The target was a fungal bacteriocin-protection protein of the YdeI/OmpD-associated family: MATQSQDSEFPTQAFATPADFEAFLDREHTNAPGIFVKLAKKSSGIPSITAAEAVEVALCYGWIDGRANSIDDTWWKIRYTPRRAKSIWSKKNVGTVARLIEEGRMRPAGLATVDAAKADGRWDRAYAGPATIVVPEDFKIALAKVPAAKTVWESMNKSEQFPTLLRIETGTQMGRTKRIDAVVQTLATGRRPGSSTTAKASRKTTPGESDRVQKPSTDRGPRREGLRKRKA

The starting design was a minibinder of 76 residues: ELTDEDFVLITRNLGYSLGRRIFLAYGGSAAEFEELVANNGDFNEDDEDDEDEDDRSVSFLRELAEEFLELLAEQQ

Predicted starting complex, target first:
Amino acid sequence: MATQSQDSEFPTQAFATPADFEAFLDREHTNAPGIFVKLAKKSSGIPSITAAEAVEVALCYGWIDGRANSIDDTWWKIRYTPRRAKSIWSKKNVGTVARLIEEGRMRPAGLATVDAAKADGRWDRAYAGPATIVVPEDFKIALAKVPAAKTVWESMNKSEQFPTLLRIETGTQMGRTKRIDAVVQTLATGRRPGSSTTAKASRKTTPGESDRVQKPSTDRGPRREGLRKRKA
Amino acid sequence: ELTDEDFVLITRNLGYSLGRRIFLAYGGSAAEFEELVANNGDFNEDDEDDEDEDDRSVSFLRELAEEFLELLAEQQ
């Protein structure tokens, strides 16, 4: 017998304001298994809680946002559930919770999730964003063993380095050494991992010199006209 | 909010899989993302996503996108 998906059975409900969502969680946060919060797309003009507001309210009650889905041109939805033992914390949510504690807004259920994350190390392992991610020591050691790779890495700016650092940090610990070795090997060939090569700089009629630290970009394949604006 | 050009930049730099998840975190649909990618040149789909570790929340994905675009702009 197949295991039934719990997410598809959660109700979907709109909230016009953060206070309306807070009232729901105040009543239901220990009893409900989850909800999809329905949000109006910004272009609709319909009063609606925003994604940023909803997550802030949820954190106060030990709930967290999850996946999102578009419903139609007017509405989308985001899953909210109680945090589970395996839920990871972003550095941003760590910072938001610290502010909510200082403002006296965290509820006992929210504080309990913070205490659990501190106790099992998830708080300290929270994900870093592009502005705060650092080069981990094991990667530095691997780069030092291959000078050609280290030279390429040090020529890259932060935005070029970030996708690689994120991939190293977010994969499993068991695959980490293999991911690091693969990155170092790619760098040793003179290539920048994670960088797009769709522009095919070598086949463009650019002046052929160059280059220095230059963010490759672009879509210089077939004419790129008609980039569509998203209407919501 | 972000434009189609922003999502293209994000996808080219962070990879197809993460770019798609960010697009969904802004309320887009998977079909709309496939159209965006198809209309904007070739993107490699060699980026394999590890689903076990990648149920990252909308709030994390949106902040990642905004910080990354800000980083790109500062380095130009």

The binder met the site mainly through its fourth helix. At one end, binder S57, V58 and S59 hydrogen-bonded to a target strand at D65 and G66. Further along, binder L64, F68 and L71 lay on a surface formed by target P130 and the helix carrying S159 and F162.

Every structure here, and every gain, loss or tie, was a computational estimate rather than a measurement. Each variant was built on and compared with the template, meaning the best design up to that point.

## Variant 1: position 4

The mutation was D to A at position 4, in the binder's first helix, where the aspartate had no stable contact with the target. Under this mutation, predicted binding was worse, and the template stayed. The variant could not be placed confidently on the target, and the starting contacts did not explain the loss.

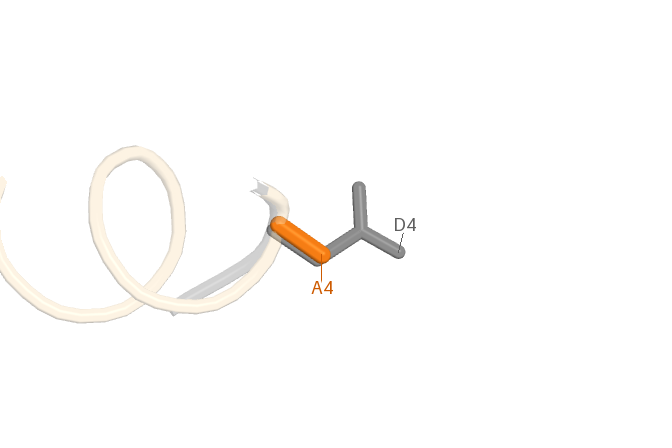
D to A at position 4, with the old binder laid onto the new pose; old side chains are gray, new ones orange and target residues blue, though none is close enough to appear here. Only one of the repeated predictions is pictured each time, with dashes for its possible hydrogen bonds; the discussion ignores those that don't recur across predictions.

## Variant 2: positions 59 and 68

This variant combined S to H at position 59 with F to W at position 68, both in the fourth helix. The serine had hydrogen-bonded to target D65 and touched V55, while the phenylalanine had rested on target P130, S159 and F162. The computed verdict on the pair was reduced binding, and it was dropped. No reliable pose emerged. Either larger side chain might have crowded the interface.

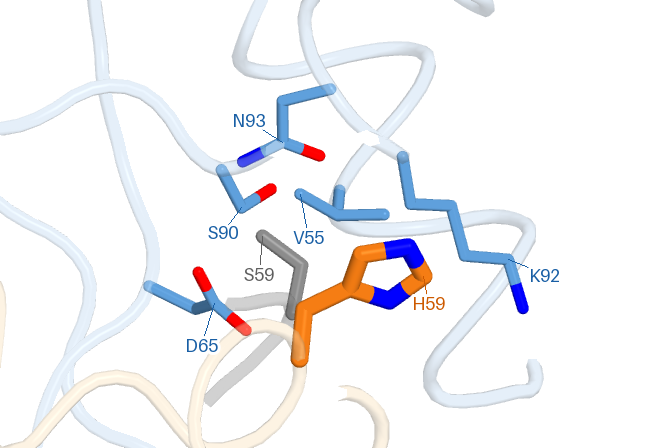
S to H at position 59, with target V55, D65, S90, K92 and N93.

## Variant 3: positions 59 and 72

Here S to H at position 59 came with L to Y at position 72, whose leucine had touched target S159 from the fourth helix. The variant was expected to bind more weakly than the template and was set aside. Its pose was again uncertain. Histidine was common to both losses, suggesting a poor fit beside target D65, but it was never tested alone.

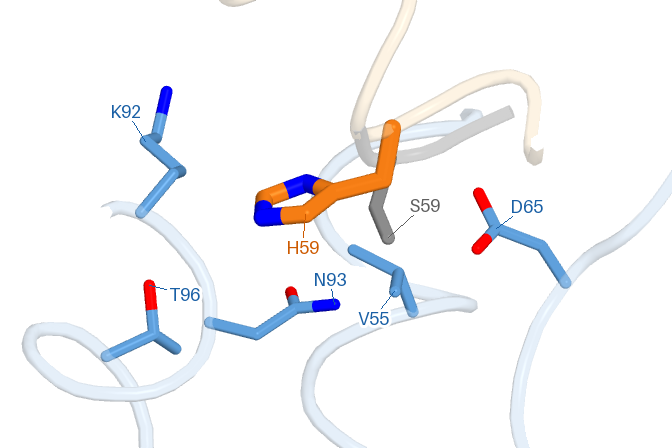
S to H at position 59, with target V55, D65, K92, N93 and T96.

## Variant 4: positions 44 and 64

The mutations were N to E at position 44, a loop residue that had grazed target T197, and L to I at position 64, a fourth-helix residue lying against target P130 and F162. Introduced into this binder, they were a large predicted improvement for binding, and the variant became the template.

Binder E44 found no lasting partner, while binder I64 settled on target L166. As the pose shifted, binder F60 moved from target Y127 to T170, and binder D54 gained a hydrogen bond to target S87. The branched isoleucine may have suited this nonpolar surface, though neither mutation was isolated.

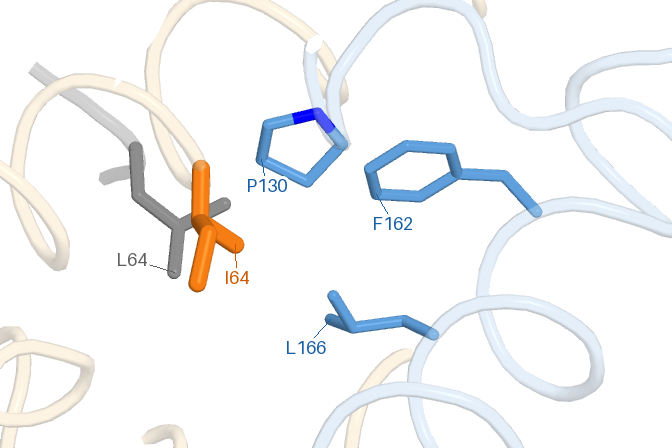
L to I at position 64, with target P130, F162 and L166.

## Variant 5: position 38

The mutation was A to Q at position 38, a third-helix site without a steady target partner. Placed in the template, it seemed inconsequential for predicted binding and was not kept. The glutamine made no lasting contact either, which probably explained the tolerance.

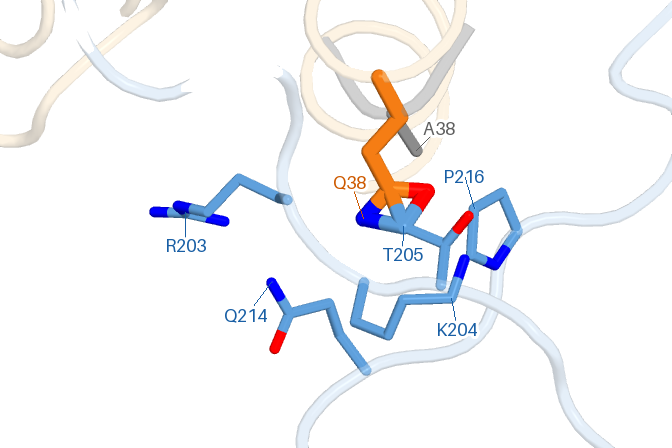
A to Q at position 38, with target R203, K204, T205, Q214 and P216.

## Variant 6: position 68

The mutation F to N at position 68 replaced the ring that lay against target F162. The modelled outcome was a greatly destabilized complex, so phenylalanine stayed. The asparagine hydrogen-bonded to target S159, while binder D54, F60 and E63 lost contacts in the shifted pose. A small polar group apparently could not repay the loss of hydrophobic packing, even with a new hydrogen bond.

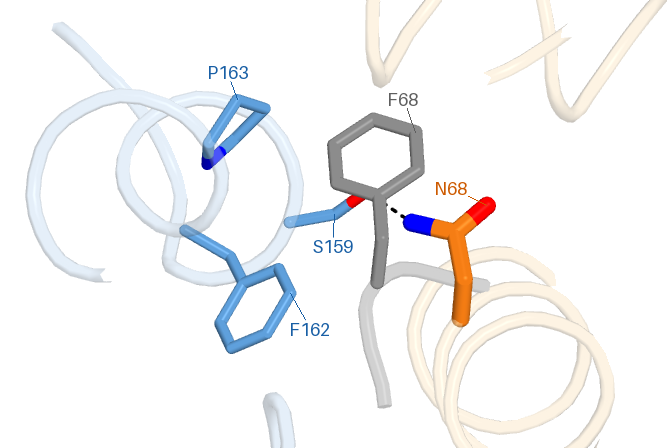
F to N at position 68, with target S159, F162 and P163.

## Variant 7: positions 42 and 75

This variant paired D to L at position 42, a loop site with no stable target contact, with Q to M at position 75, where the glutamine had hydrogen-bonded to target N157 from the end of the fourth helix. Under these mutations, computed binding was worse, and neither was kept. Binder L42 remained unengaged, and the methionine lay against target K158. Losing the hydrogen bond or exposing a greasy loop residue could each have been costly.

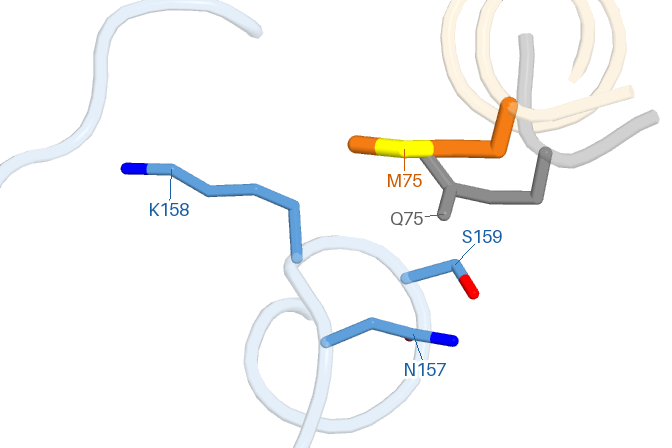
Q to M at position 75, with target N157, K158 and S159.

## Variant 8: positions 44 and 64

The mutations were E to R at position 44, which had no steady partner, and I to M at position 64, which had touched target L166. The verdict was essentially unchanged predicted binding, and the template stood. The arginine reached target G194, and the methionine covered target F162 and L166, while binder E66 lost its salt bridge to target K92. Unless the effects cancelled, position 44 accepted either charge and position 64 another hydrophobic shape.

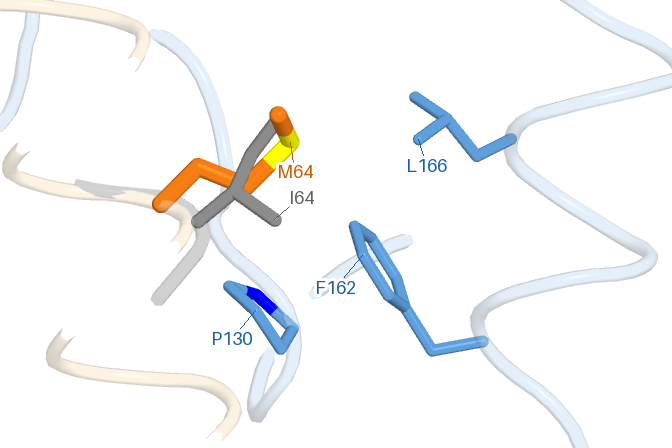
I to M at position 64, with target P130, F162 and L166.

## Variant 9: position 59

The mutation was S to A at position 59, where both the side chain and the backbone had hydrogen-bonded to target D65. The variant was predicted to bind on par with the template and was not adopted. Alanine kept the backbone bond and touched target V55. The hydroxyl thus appeared dispensable, and alongside the histidine variants this suggested that small size mattered more.

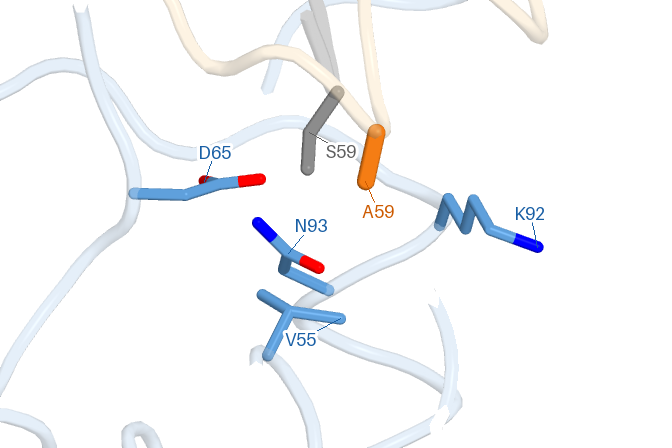
S to A at position 59, with target V55, D65, K92 and N93.

## Variant 10: positions 63 and 67

In the fourth helix, E to F at position 63 came with E to Q at position 67. Binder E63 had hydrogen-bonded to the backbone of target K92, and binder E67 had brushed target A131. Introduced together, the mutations were a setback for predicted binding and were discarded.

The phenylalanine lay on target K92, A128 and G129, and the glutamine on target P130, but the salt bridge from binder E66 to target K92 disappeared. Removing acidic groups near a lysine may have cost more than the added packing returned.

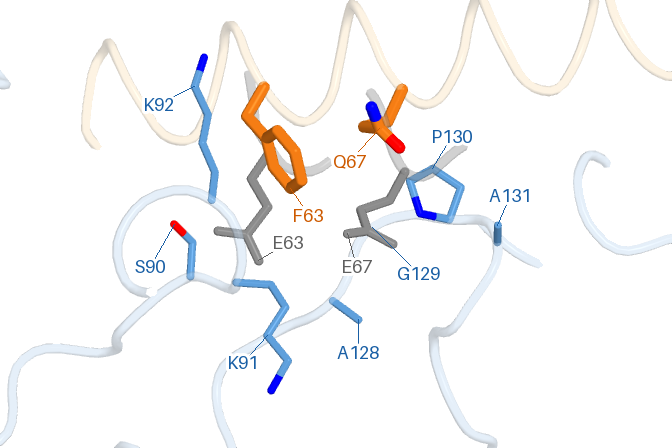
E to F at position 63 and E to Q at position 67, with target S90 to K92 and A128 to A131.

## Variant 11: positions 27 and 68

The mutations were G to Y at position 27, a loop residue in faint contact with target K41, S70 and W76, and F to H at position 68, opposite target F162. In the template, the pair seemed strongly unfavorable to modelled binding and was rejected. No trustworthy pose was obtained. A polar ring at 68 may have failed as asparagine did, although replacing a flexible glycine could also have strained the loop.

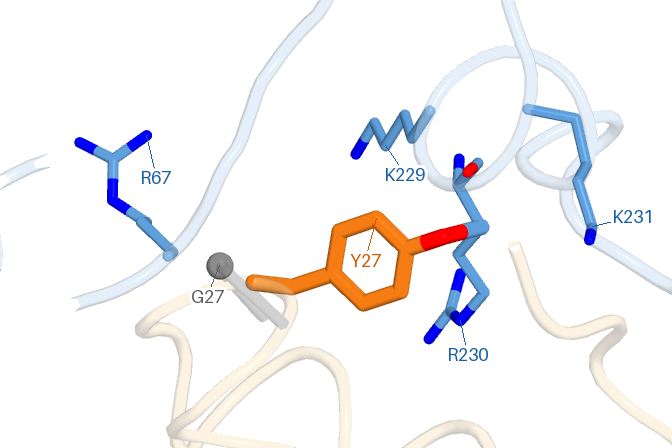
G to Y at position 27, with the old binder laid onto the new pose and target R67, K229, R230 and K231 drawn.

## Variant 12: positions 68 and 71

This variant joined F to I at position 68 with L to H at position 71. Both old residues had touched target F162, and the leucine also target K158 and S159. The computed outcome was a complex of about the same stability, so the template was retained.

The binder took a different pose, with the isoleucine on target P163 and L166. The histidine lay on target S159, F162 and P163 and hydrogen-bonded to the S159 backbone. In this pairing at least, a nonpolar residue at 68 seemed sufficient without an aromatic ring.

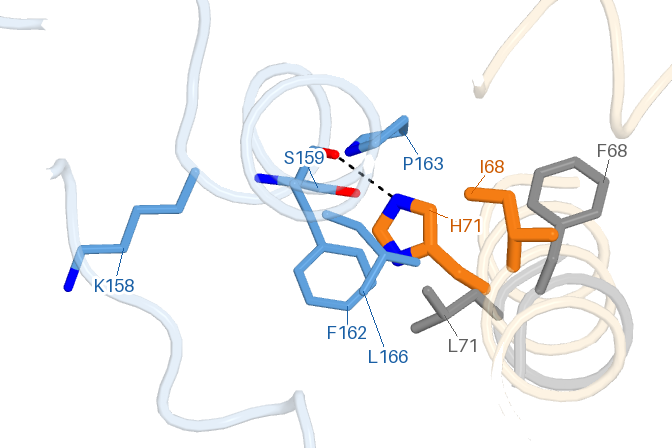
F to I at position 68 and L to H at position 71, with target K158, S159, F162, P163 and L166.

## Variant 13: position 13

The mutation was N to Q at position 13, in the first helix, where the asparagine had skimmed target P163, S195 and S196. Under it, predicted binding was about the same, and it was not carried forward. The longer amide only grazed target P163, consistent with a peripheral role.

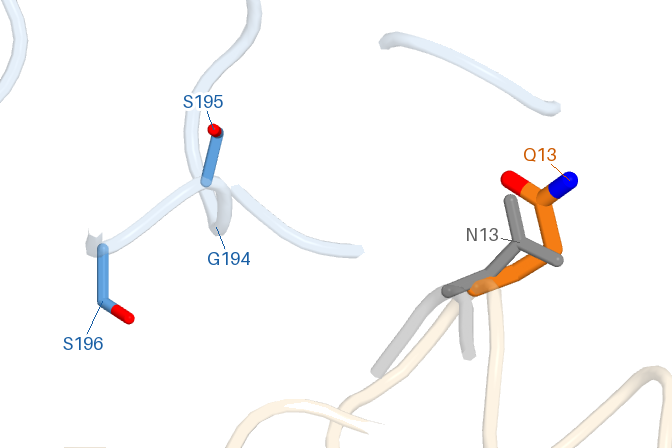
N to Q at position 13, with target G194, S195 and S196.

## Variant 14: positions 57 and 64

The mutations were S to Q at position 57, a loop residue resting on target D65 and G66, and I to N at position 64, which had met target L166. The predicted verdict was sharply reduced binding, and both were dropped.

The glutamine touched the target's own I64 and hydrogen-bonded to the backbone of target I88. The asparagine sat among target I133, F162 and L166, and binder L14 lost its contact with target F162. Placing an amide among nonpolar groups was a plausible penalty, though the bulkier residue at 57 may have contributed.

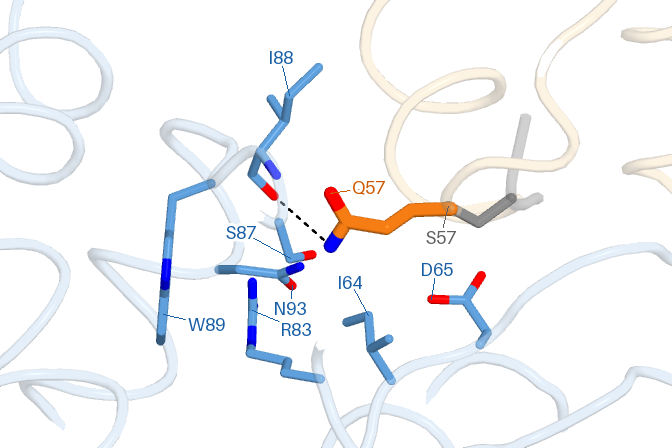
S to Q at position 57, with target residues including I64, D65, S87 and I88.

## Variant 15: position 55

The mutation was D to L at position 55, in the loop before the fourth helix, where the aspartate had only just reached target T170. Introduced into this binder, it was an improvement for predicted binding, and the variant became the template.

The leucine packed against target T170. In the shifted pose, binder R56 formed a backbone-to-backbone hydrogen bond with target R67 and binder Y26 met target L227, although binder D54 lost its bond to target S87. Leucine probably suited the threonine's methyl group better than a carboxylate had, and may have helped the loop align with the target strand.

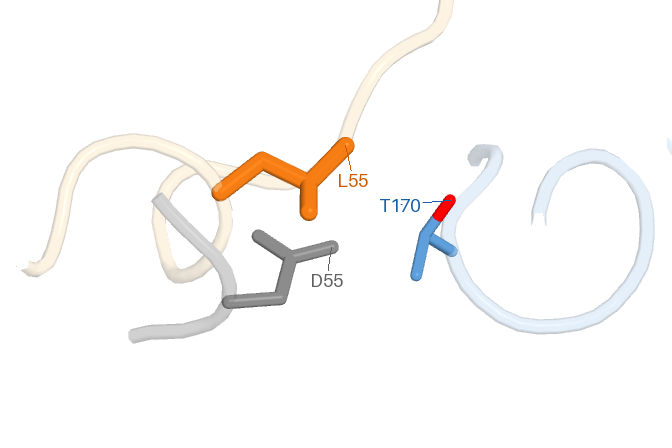
D to L at position 55, with target T170.

## Variant 16: position 45

The mutation E to I at position 45 changed a loop residue that had brushed target D211 and R212. It seemed to matter little for computed binding and was not kept. The isoleucine had no stable partner, so this part of the loop probably contributed little.

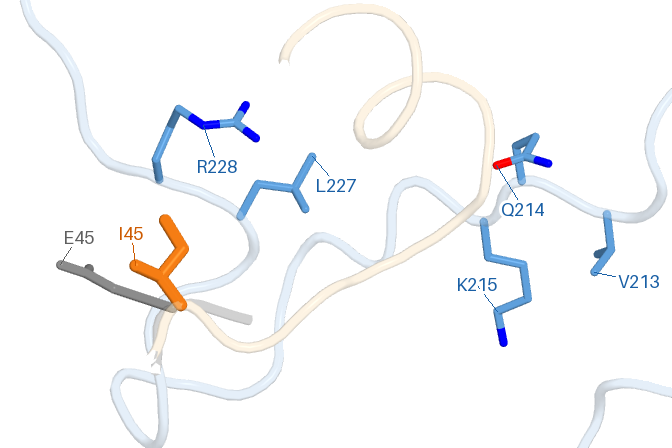
E to I at position 45, with target V213, Q214, K215, L227 and R228.

## Variant 17: position 1

The mutation was E to A at position 1, whose backbone had hydrogen-bonded to that of target G226. The modelled outcome left the stability of the complex about unchanged, and the template stayed. The alanine held no steady contact, suggesting that this bond at the tip of the chain was worth little.

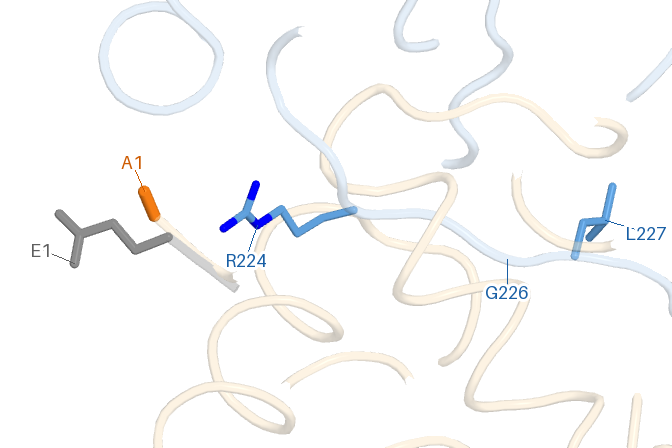
E to A at position 1, with target R224, G226 and L227.

## Variant 18: position 30

The mutation was A to E at position 30, in the third helix, where the alanine had lightly touched target T218. The outcome was a complex predicted to be about as stable as before, and the mutation was not retained. The glutamate found no lasting partner and presumably faced solvent.

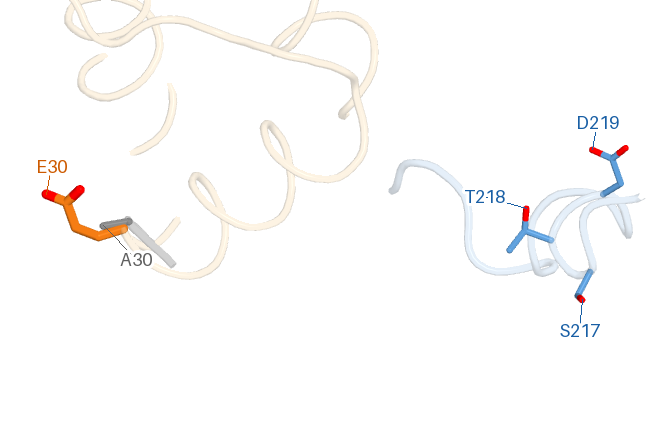
A to E at position 30, with target S217, T218 and D219.

## The resulting design

The best design was variant 15, predicted to bind far better than the start and modelled with a confident interface. It carried N to E at position 44, D to L at position 55 and L to I at position 64.

Its sequence was: ELTDEDFVLITRNLGYSLGRRIFLAYGGSAAEFEELVANNGDFEEDDEDDEDEDLRSVSFLREIAEEFLELLAEQQ

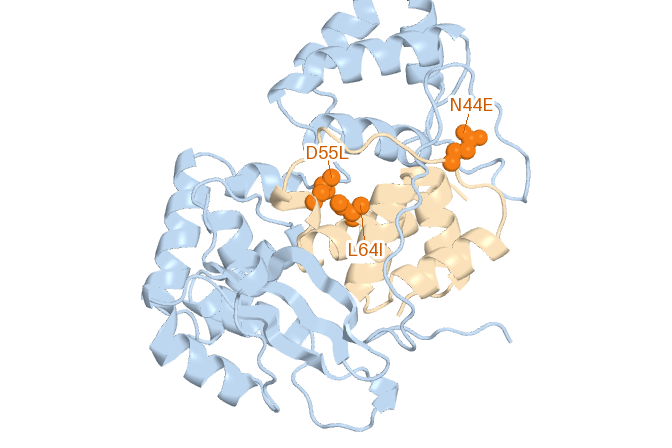
The whole final complex, with the target pale blue, the binder pale orange and side chains that differ from the start as orange spheres.

## What the predictions favored

The predictions favored a nonpolar binder face against target F162, P163 and L166, supplied by binder L14, I64, F68 and L71. Isoleucine or methionine served at 64. Phenylalanine served at 68, as did isoleucine when paired with histidine at 71. Along target D65 to R67, they favored backbone hydrogen bonds from binder R56, V58 and S59, with a small residue at 59 and, nearby, leucine at 55 against target T170.

Polar contacts surrounded this core. Binder E63, E66 and E67 engaged target K91 and K92, and binder Q75 lay on target N157. Binder D4 and E32 formed salt bridges with target R224, a possible reason to preserve the acid at position 4.

The changes to avoid were polar residues at binder positions 64 and 68, bulk at 57 and 59, and loss of the acids at 4, 63 and 67, although only the losses at 4 and 68 were seen with single mutations. Binder positions 1, 13, 30, 38 and 45 tolerated the substitutions tried, with no predicted gain in binding.